Mutating a minibinder against a DUF1425 protein

The target was a DUF1425 domain-containing protein from Acidobacteriota.

Target sequence: MQFQKAAALFLLLIALAGCRSRYIATTITNDTASPVSVVQVDYPSASFGTQSLAPGQTFSYRFKIQGSGLVKMTWLTADRKEMHANGPTLSEGQEGQLAIHLRANADPTFAFTSINGR

Starting binder: NAAAEEETENEPGTYFTVRMVVELAQVLIESLEKAESEEERQRAIDRFKERTRRYRSPKSQRIIRFALRKARKGEYDSEKIYAEMQAMAAAN

The predicted pose of the binder on its target:
């Protein structure tokens, strides 16, 4: 009786250890000379952002990766013009860093660096 | 209290502020003020709804409903509307 209960608890603990969440550490840096606002990133499992991002400022957010899909970003210019850019497609199981840089006269850059080789 | 304005943990990976909703609603009102056709107005409304679909806090929802009501009534006094939405976001 006690061995069966200990075995069930051990199997539960193994299941918990095998089901870790994977995260993408995202940074968004405004490399322009003008402030931007309502900087928002959308992924199938996550939507996050910041109300404002001053020139040279970086916003950081770590999101849980679930599902596969395109990273999308929107923001407003100082005169409230709506801007949009597509980033990389990411897959469930990836883990690493996504560095986003807003640029004055070009689309933002999106650089993904994997920490698990995937 | 900064923690009271965060969208956290009800959906993992979701993080918004109420002030972001105010700015998106202001974009809607300004777009409607400038629109020259019903198609342009509907596109502005559709973009606003899509962008705000995950803003679920009661305060954000009140601001969203307020902006959509202004859109339906054709009331585009953008300075007055912005001030009212900022007051709604700041209310405790």
């Amino acid at each position: 009786m006690q061995f069966q209960k200990a075995a069930a608890l051990f199997l539960l603990l193994i299941a918990l250890a095998g089901c870790r969440s994977r995260y993408i550490a995202t940074t968004i840096t405004n490399d322009t000379a003008s402030p931007v606002s309502v900087v928002q990133v959308d992924y199938p499992s996550a939507s996050f952002g910041t109300q404002s991002l001053a020139p040279g400022q970086t916003f950081s957010y770590r999101f849980k990766i679930q599902g596969s899909g395109l990273v999308k970003m929107t923001w407003l210019t100082a005169d409230r013009k709506e801007m949009h850019a597509n980033g990389p497609t990411l897959s469930e199981g990836q883990e690493g860093q996504l560095a986003i840089h807003l640029r004055a006269n070009a689309d933002p850059t999106f650089a993904f660096t994997s920490i698990n080789g995937r | 209290n900064a923690a009271a304005e965060e969208e956290t943990e009800n959906e993992p990976g979701t993080y918004f502020t109420v002030r972001m909703v105010v700015e998106l609603a202001q974009v809607l009102i300004e777009s409607l003020e400038k629109a020259e056709s019903e198609e342009e107005r509907q596109r502005a409304i559709d973009r606003f709804k899509e962008r705000t679909r995950r803003y679920r806090s009661p305060k954000s929802q009140r601001i969203i409903r307020f902006a959509l009501r202004k859109a339906r009534k054709g009331e585009y006094d953008s300075e007055k509307i912005y001030a009212e939405m900022q007051a709604m976001a700041a209310a405790n």

All structures and outcomes here were computed predictions, not laboratory measurements.

1. The first mutant carried the binder mutations P12->Q, M20->E and R47->F, and ranked far lower than the starting design, which remained the incumbent. M20, in the first helix, had rested against target V38, G49, T50 and Q51, while binder R47 formed a salt bridge with target E82. The mutant could not be docked reliably. Burying a charge and losing a salt bridge were both plausible causes.

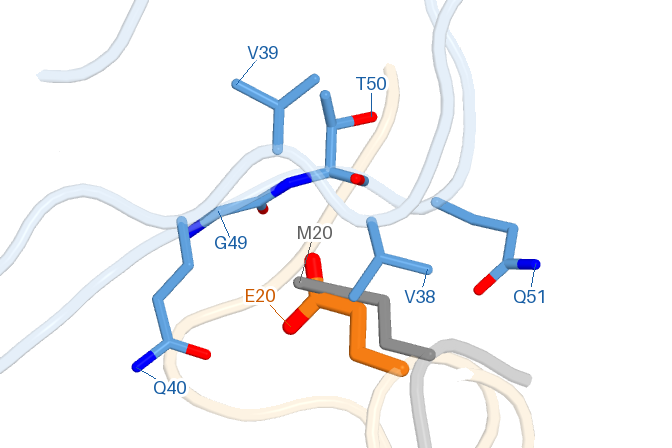
M20->E beside target V38, G49, T50 and Q51, with the old side chain gray, the new one orange and target residues blue. These views use one predicted model apiece and draw its polar contacts as dashes; the discussion ignores those that don't recur across predictions.

2. R19->D left predicted affinity about the same. Both arginine and aspartate lay against target Q51, whose neutral amide apparently had little preference for either charge. The incumbent stayed, as it did after any tie.

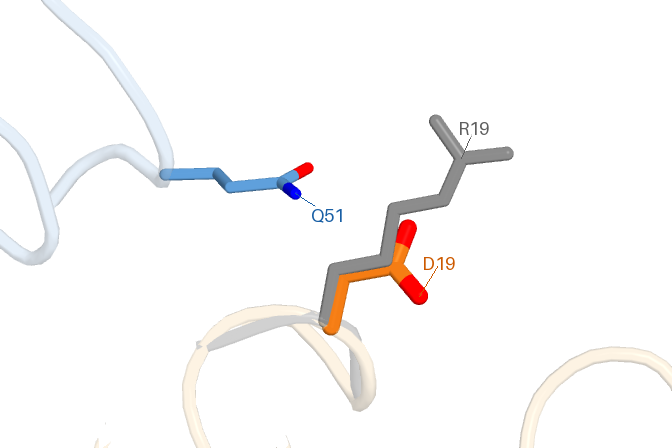
R19->D beside target Q51.

3. M20->Q was predicted to bind worse. Glutamine still reached target V38, T50 and Q51 but lost G49. Since it is close to methionine in size but more polar, the result suggested that this patch preferred a nonpolar partner.

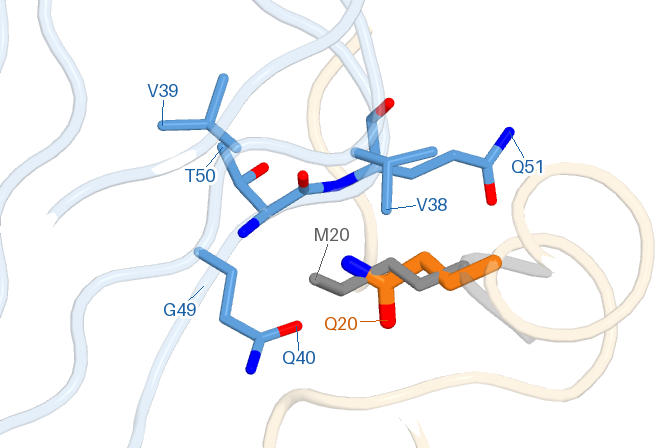
M20->Q with target V38, G49, T50 and Q51.

4. M20->R was predicted to destabilize the complex severely, leaving no dependable binding arrangement. Removing water from a charged group is costly, and the patch that methionine had covered around target V38 and G49 probably offered no compensation.

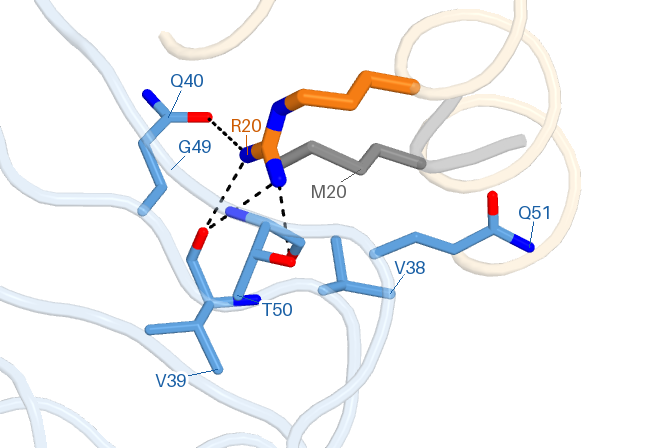
M20->R with target V38, G49, T50 and Q51.

5. Together, F16->R, R51->V and Y55->L greatly underperformed in silico. The new R16 hydrogen-bonded to target Q40 but lacked phenylalanine's contact with target S47. Binder V51 and L55 could not replace the salt bridge to target E82 or the tyrosine's hydrogen bond to target Q40, and the binder shifted.

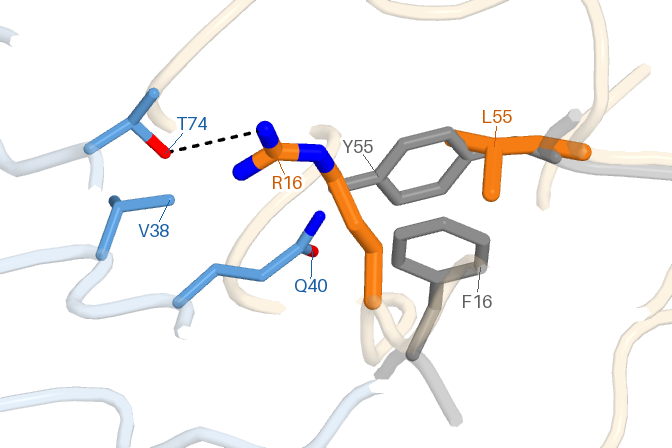
F16->R and Y55->L near target V38, Q40 and T74, with the old binder overlaid on the new pose.

6. P12->W ranked level with the incumbent. The loop proline had only grazed target S45, and tryptophan found no lasting partner despite its size. Binder R54 gained a hydrogen bond to the backbone of target A46, without evident benefit.

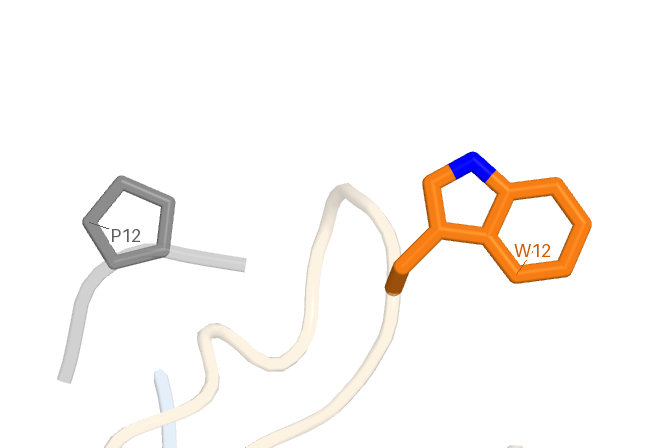
P12->W, with the old binder overlaid on the new pose.

7. Predicted affinity was far lower with P12->L, L24->D and Y82->L, and the binder's placement became uncertain. P12 and Y82 had been marginal contacts, whereas L24 had leaned on target V38. A carboxylate beside that valine was the likeliest problem, though it was not tested alone.

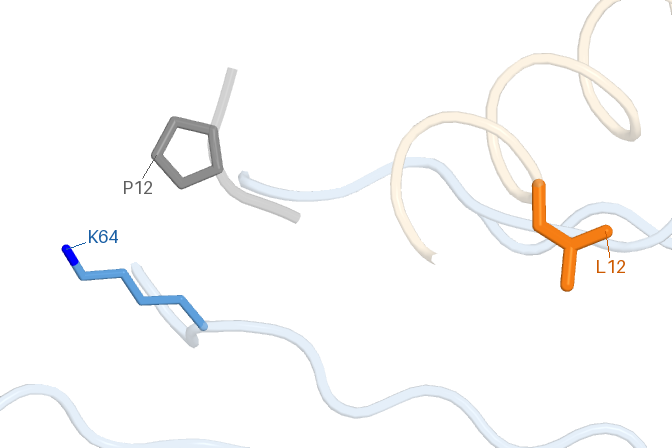
P12->L near target K64, with the mutant overlaid on the earlier pose.

8. The mutant with G13->I, Y15->S and E30->Q ranked lower. It lost the backbone hydrogen bond from G13 to target S47, the aromatic contact of Y15 with target Y61, and the salt bridge from E30 to target R80. The binder moved, and new contacts with target Q40 and Y43 evidently did not make up the difference.

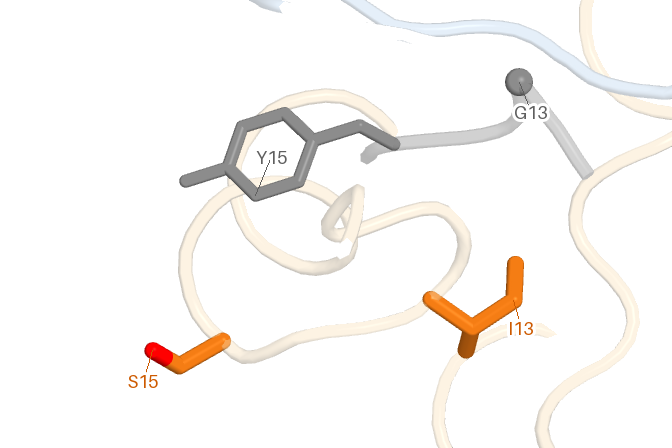
G13->I and Y15->S, with the old binder overlaid on the new pose.

9. R54->Y made no appreciable difference in silico. A hydrogen bond to target S47 gave way to packing against the same residue, and binder R53 gained a salt bridge with target D42. These changes may have balanced out.

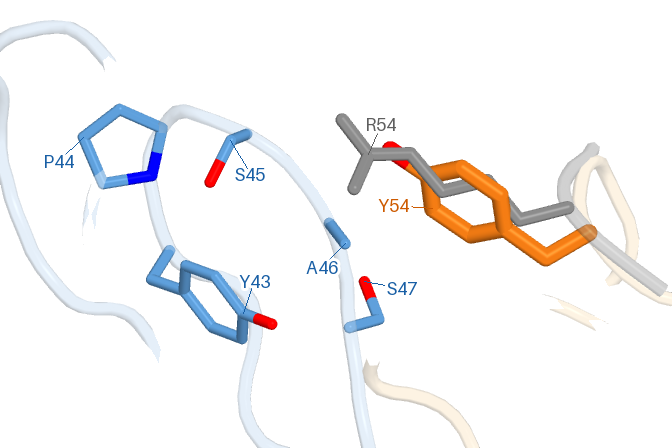
R54->Y beside target Y43 through S47.

10. Combining P12->N, L24->E and R54->P was predicted to destabilize the complex greatly, and no trustworthy arrangement emerged. Once again, an acid replaced the leucine facing target V38. Proline also removed the side chain that had bonded to target S47 and may have distorted the binder's loop, so the cause remained ambiguous.

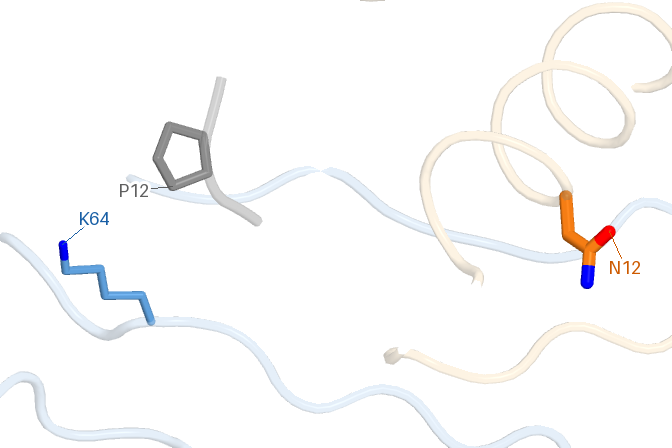
P12->N near target K64, with the mutant overlaid on the earlier pose.

11. With E23->L, E30->R and Y55->D, the binder was predicted to bind much worse. Both glutamates had formed salt bridges with target R80. Those disappeared, and the new R30 brought a like charge close to it, probably causing repulsion. In the shifted complex, binder Q26 and V27 also left that arginine, and D55 did not keep the bond to target Q40.

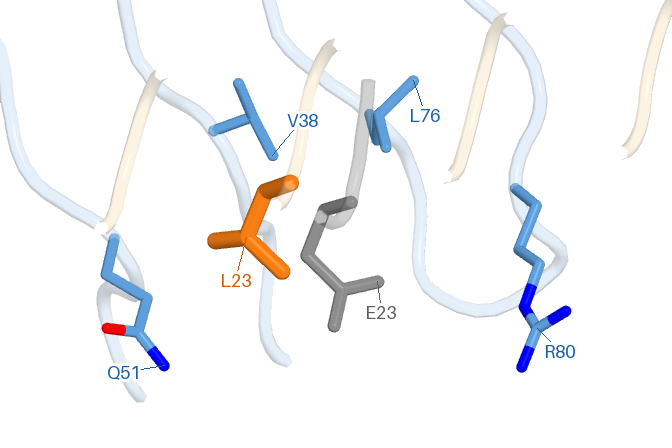
E23->L with target V38, Q51, L76 and R80.

12. Y15->A, L24->A and E30->R underperformed by a wide margin in silico, with no reliable placement. The alanines removed side chains that had covered target Y61 and V38, while position 30 again turned positive where it had paired with target R80. Any of these could have contributed.

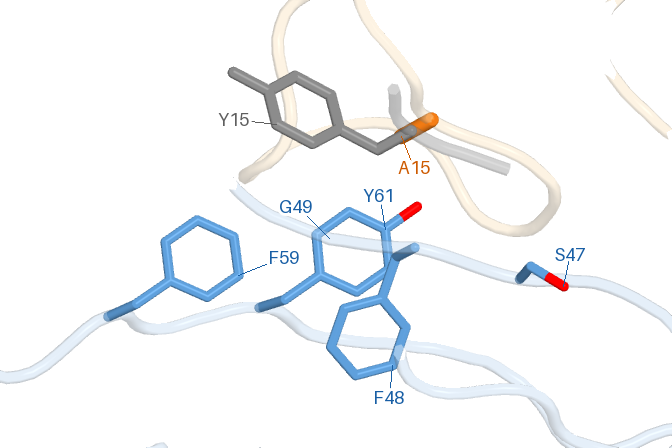
Y15->A with target S47, F48, G49, F59 and Y61.

13. P12->G was predicted to stabilize the complex and became the incumbent. Glycine itself only brushed target S47, but the binder repositioned, and its T14 formed backbone-to-backbone hydrogen bonds with target S47 and G49 while touching target Y61. Replacing rigid proline with flexible glycine probably freed the loop to lie along the target strand.

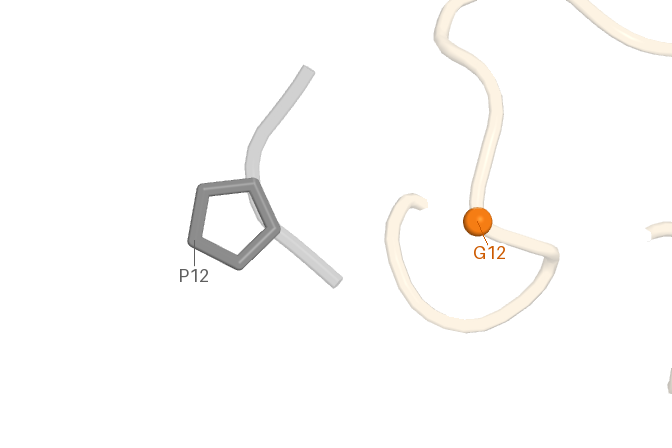
P12->G, with the old binder overlaid on the new pose.

14. Adding T14->S, R19->S and Q26->G gave higher predicted affinity, and all were carried forward. S14 kept threonine's hydrogen bonds to target S47, G49 and Y61 and also met target F48. Binder R51 gained a backbone hydrogen bond with target Q40. S19 and G26 scarcely reached target Q51 and R80, respectively, suggesting that the longer side chains had been dispensable.

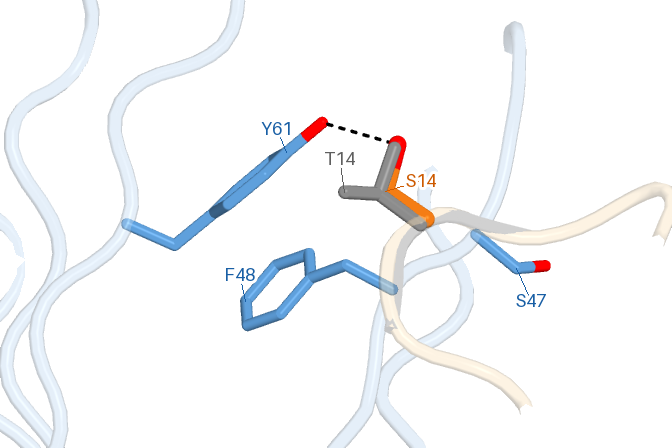
T14->S with target S47, F48 and Y61.

15. S14->T, S19->G and V27->A ranked far lower than the incumbent. The binder shifted, and position 14 lost its bonds to the target strand. A27 reached target L76 but no longer R80 or E82, and a salt bridge from binder R53 to target D42 broke. Threonine had paired with the strand in mutant 13, so its return was unlikely to be the whole explanation.

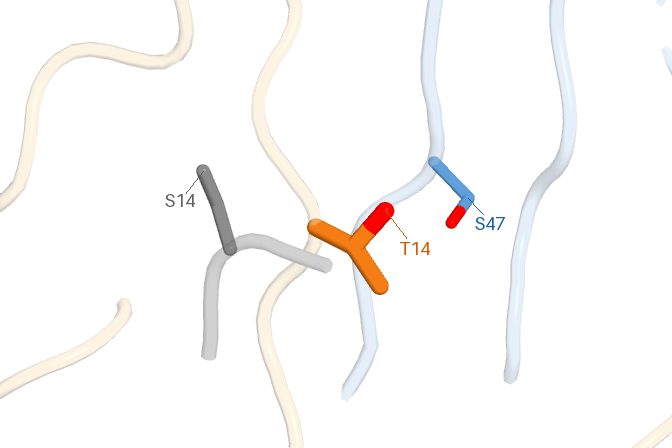
S14->T near target S47, with the old binder overlaid on the new pose.

16. Predicted binding was essentially unchanged by S14->I, L24->S and R51->K, so the incumbent stayed. I14 lost serine's hydrogen bonds, but binder G13 and Y15 took up backbone pairing with target S47. K51 traded the salt bridge with target E82 for a hydrogen bond to target T74. S24 hardly reached target V38, so leucine was not essential in this combination.

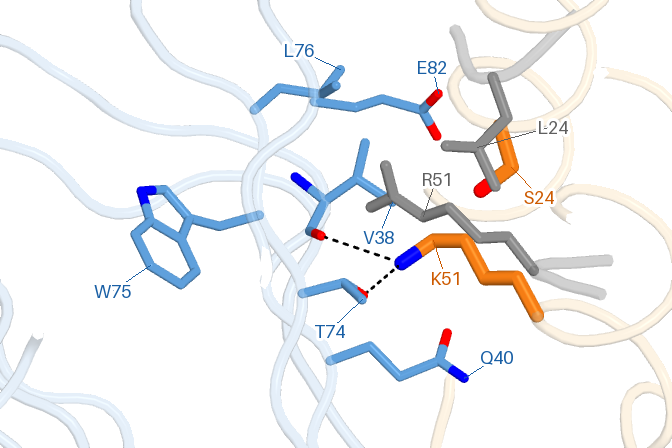
R51->K and L24->S with target V38, Q40, T74 and E82.

17. M20->F underperformed in silico. The ring covered methionine's patch and extended to target V39 and Q40, but the backbone hydrogen bond with target Q51 vanished. As the binder moved, Y15 paired with the target strand, while T17 lost its bond to target Q51 and V27 left target R80 and E82. Accommodating the rigid ring may have cost more than its added contact returned.

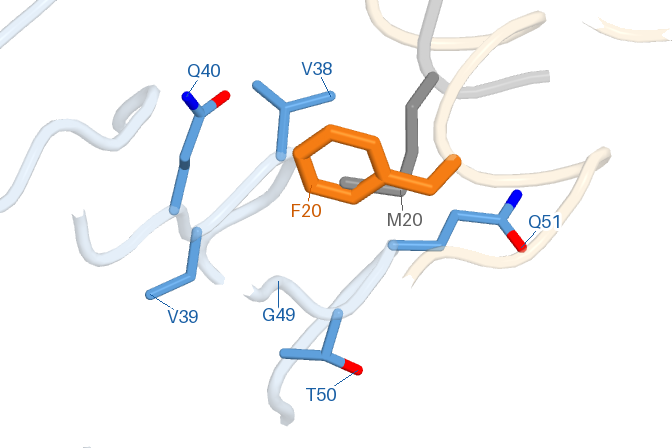
M20->F with target V38, V39, Q40, G49, T50 and Q51.

18. E23->V, L24->T and V27->Y lowered predicted affinity. Y27 retained valine's partners, target L76, R80 and E82. V23 still touched target V38 but lost the salt bridge and backbone hydrogen bond with target R80, and T24 made little contact with target V38. These losses plausibly outweighed new loop bonds to target S47 and Y61.

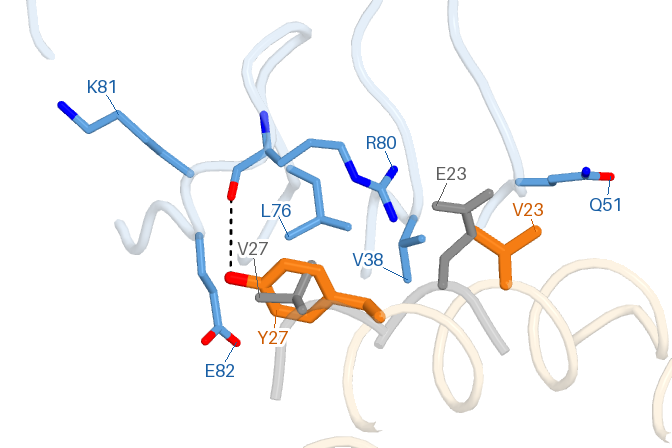
V27->Y and E23->V with target V38, L76, R80 and E82.

19. S14->N, M20->F and Y55->I were together predicted to bind better, and this mutant replaced the incumbent. N14 lay against target A46 and bonded to the backbone of target S47. In the shifted complex, binder G13 made backbone hydrogen bonds with target Y43 and Y61, and binder Y15 paired with target S47. F20 covered methionine's patch, while I55 gave up the bond to target Q40. Because M20->F alone had ranked lower, one or both of the accompanying mutations made the difference, perhaps by seating the loop better.

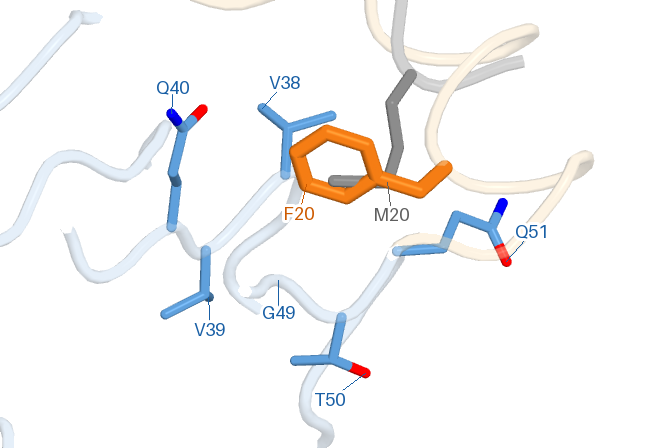
M20->F with target V38, G49, T50 and Q51.

Mutant 19 was the best design overall and ranked far higher than the start, with a confidently predicted interface. Its net mutations were P12->G, T14->N, R19->S, M20->F, Q26->G and Y55->I.

Final binder: NAAAEEETENEGGNYFTVSFVVELAGVLIESLEKAESEEERQRAIDRFKERTRRIRSPKSQRIIRFALRKARKGEYDSEKIYAEMQAMAAAN

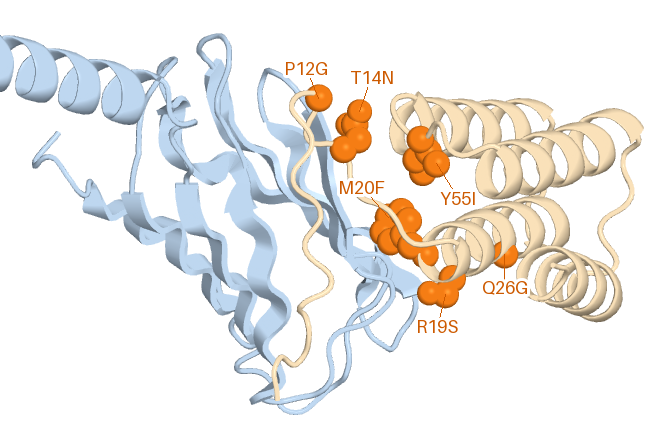
The final complex, with the target pale blue, the binder pale orange and side chains that differ from the start as orange spheres.

The predictions favored a binder whose loop at positions 13 to 15 could hydrogen-bond along the target strand at S47 and G49. Glycine at binder position 12 was the only mutation that helped on its own, and small polar residues at 14 featured in each improved design. Aromatic side chains completed this region, with binder Y15 against target F59 and Y61, and binder F16 against target Q40 and S47 through G49.

On the binder's helices, the predictions favored a nonpolar residue at 20, either methionine or, with suitable accompanying mutations, phenylalanine. The best design also kept nonpolar L24 and V27 against target V38 and L76. Around them lay complementary charges: binder E23 and E30 for target R80, and binder R47 and R51 for target E82. Binder positions 19 and 54 tolerated the single substitutions tried. The clearest things to avoid were glutamine and especially arginine at 20. Acids at 24, arginine at 30 and small residues at 15 also looked unfavorable, although that evidence came only from combined mutations.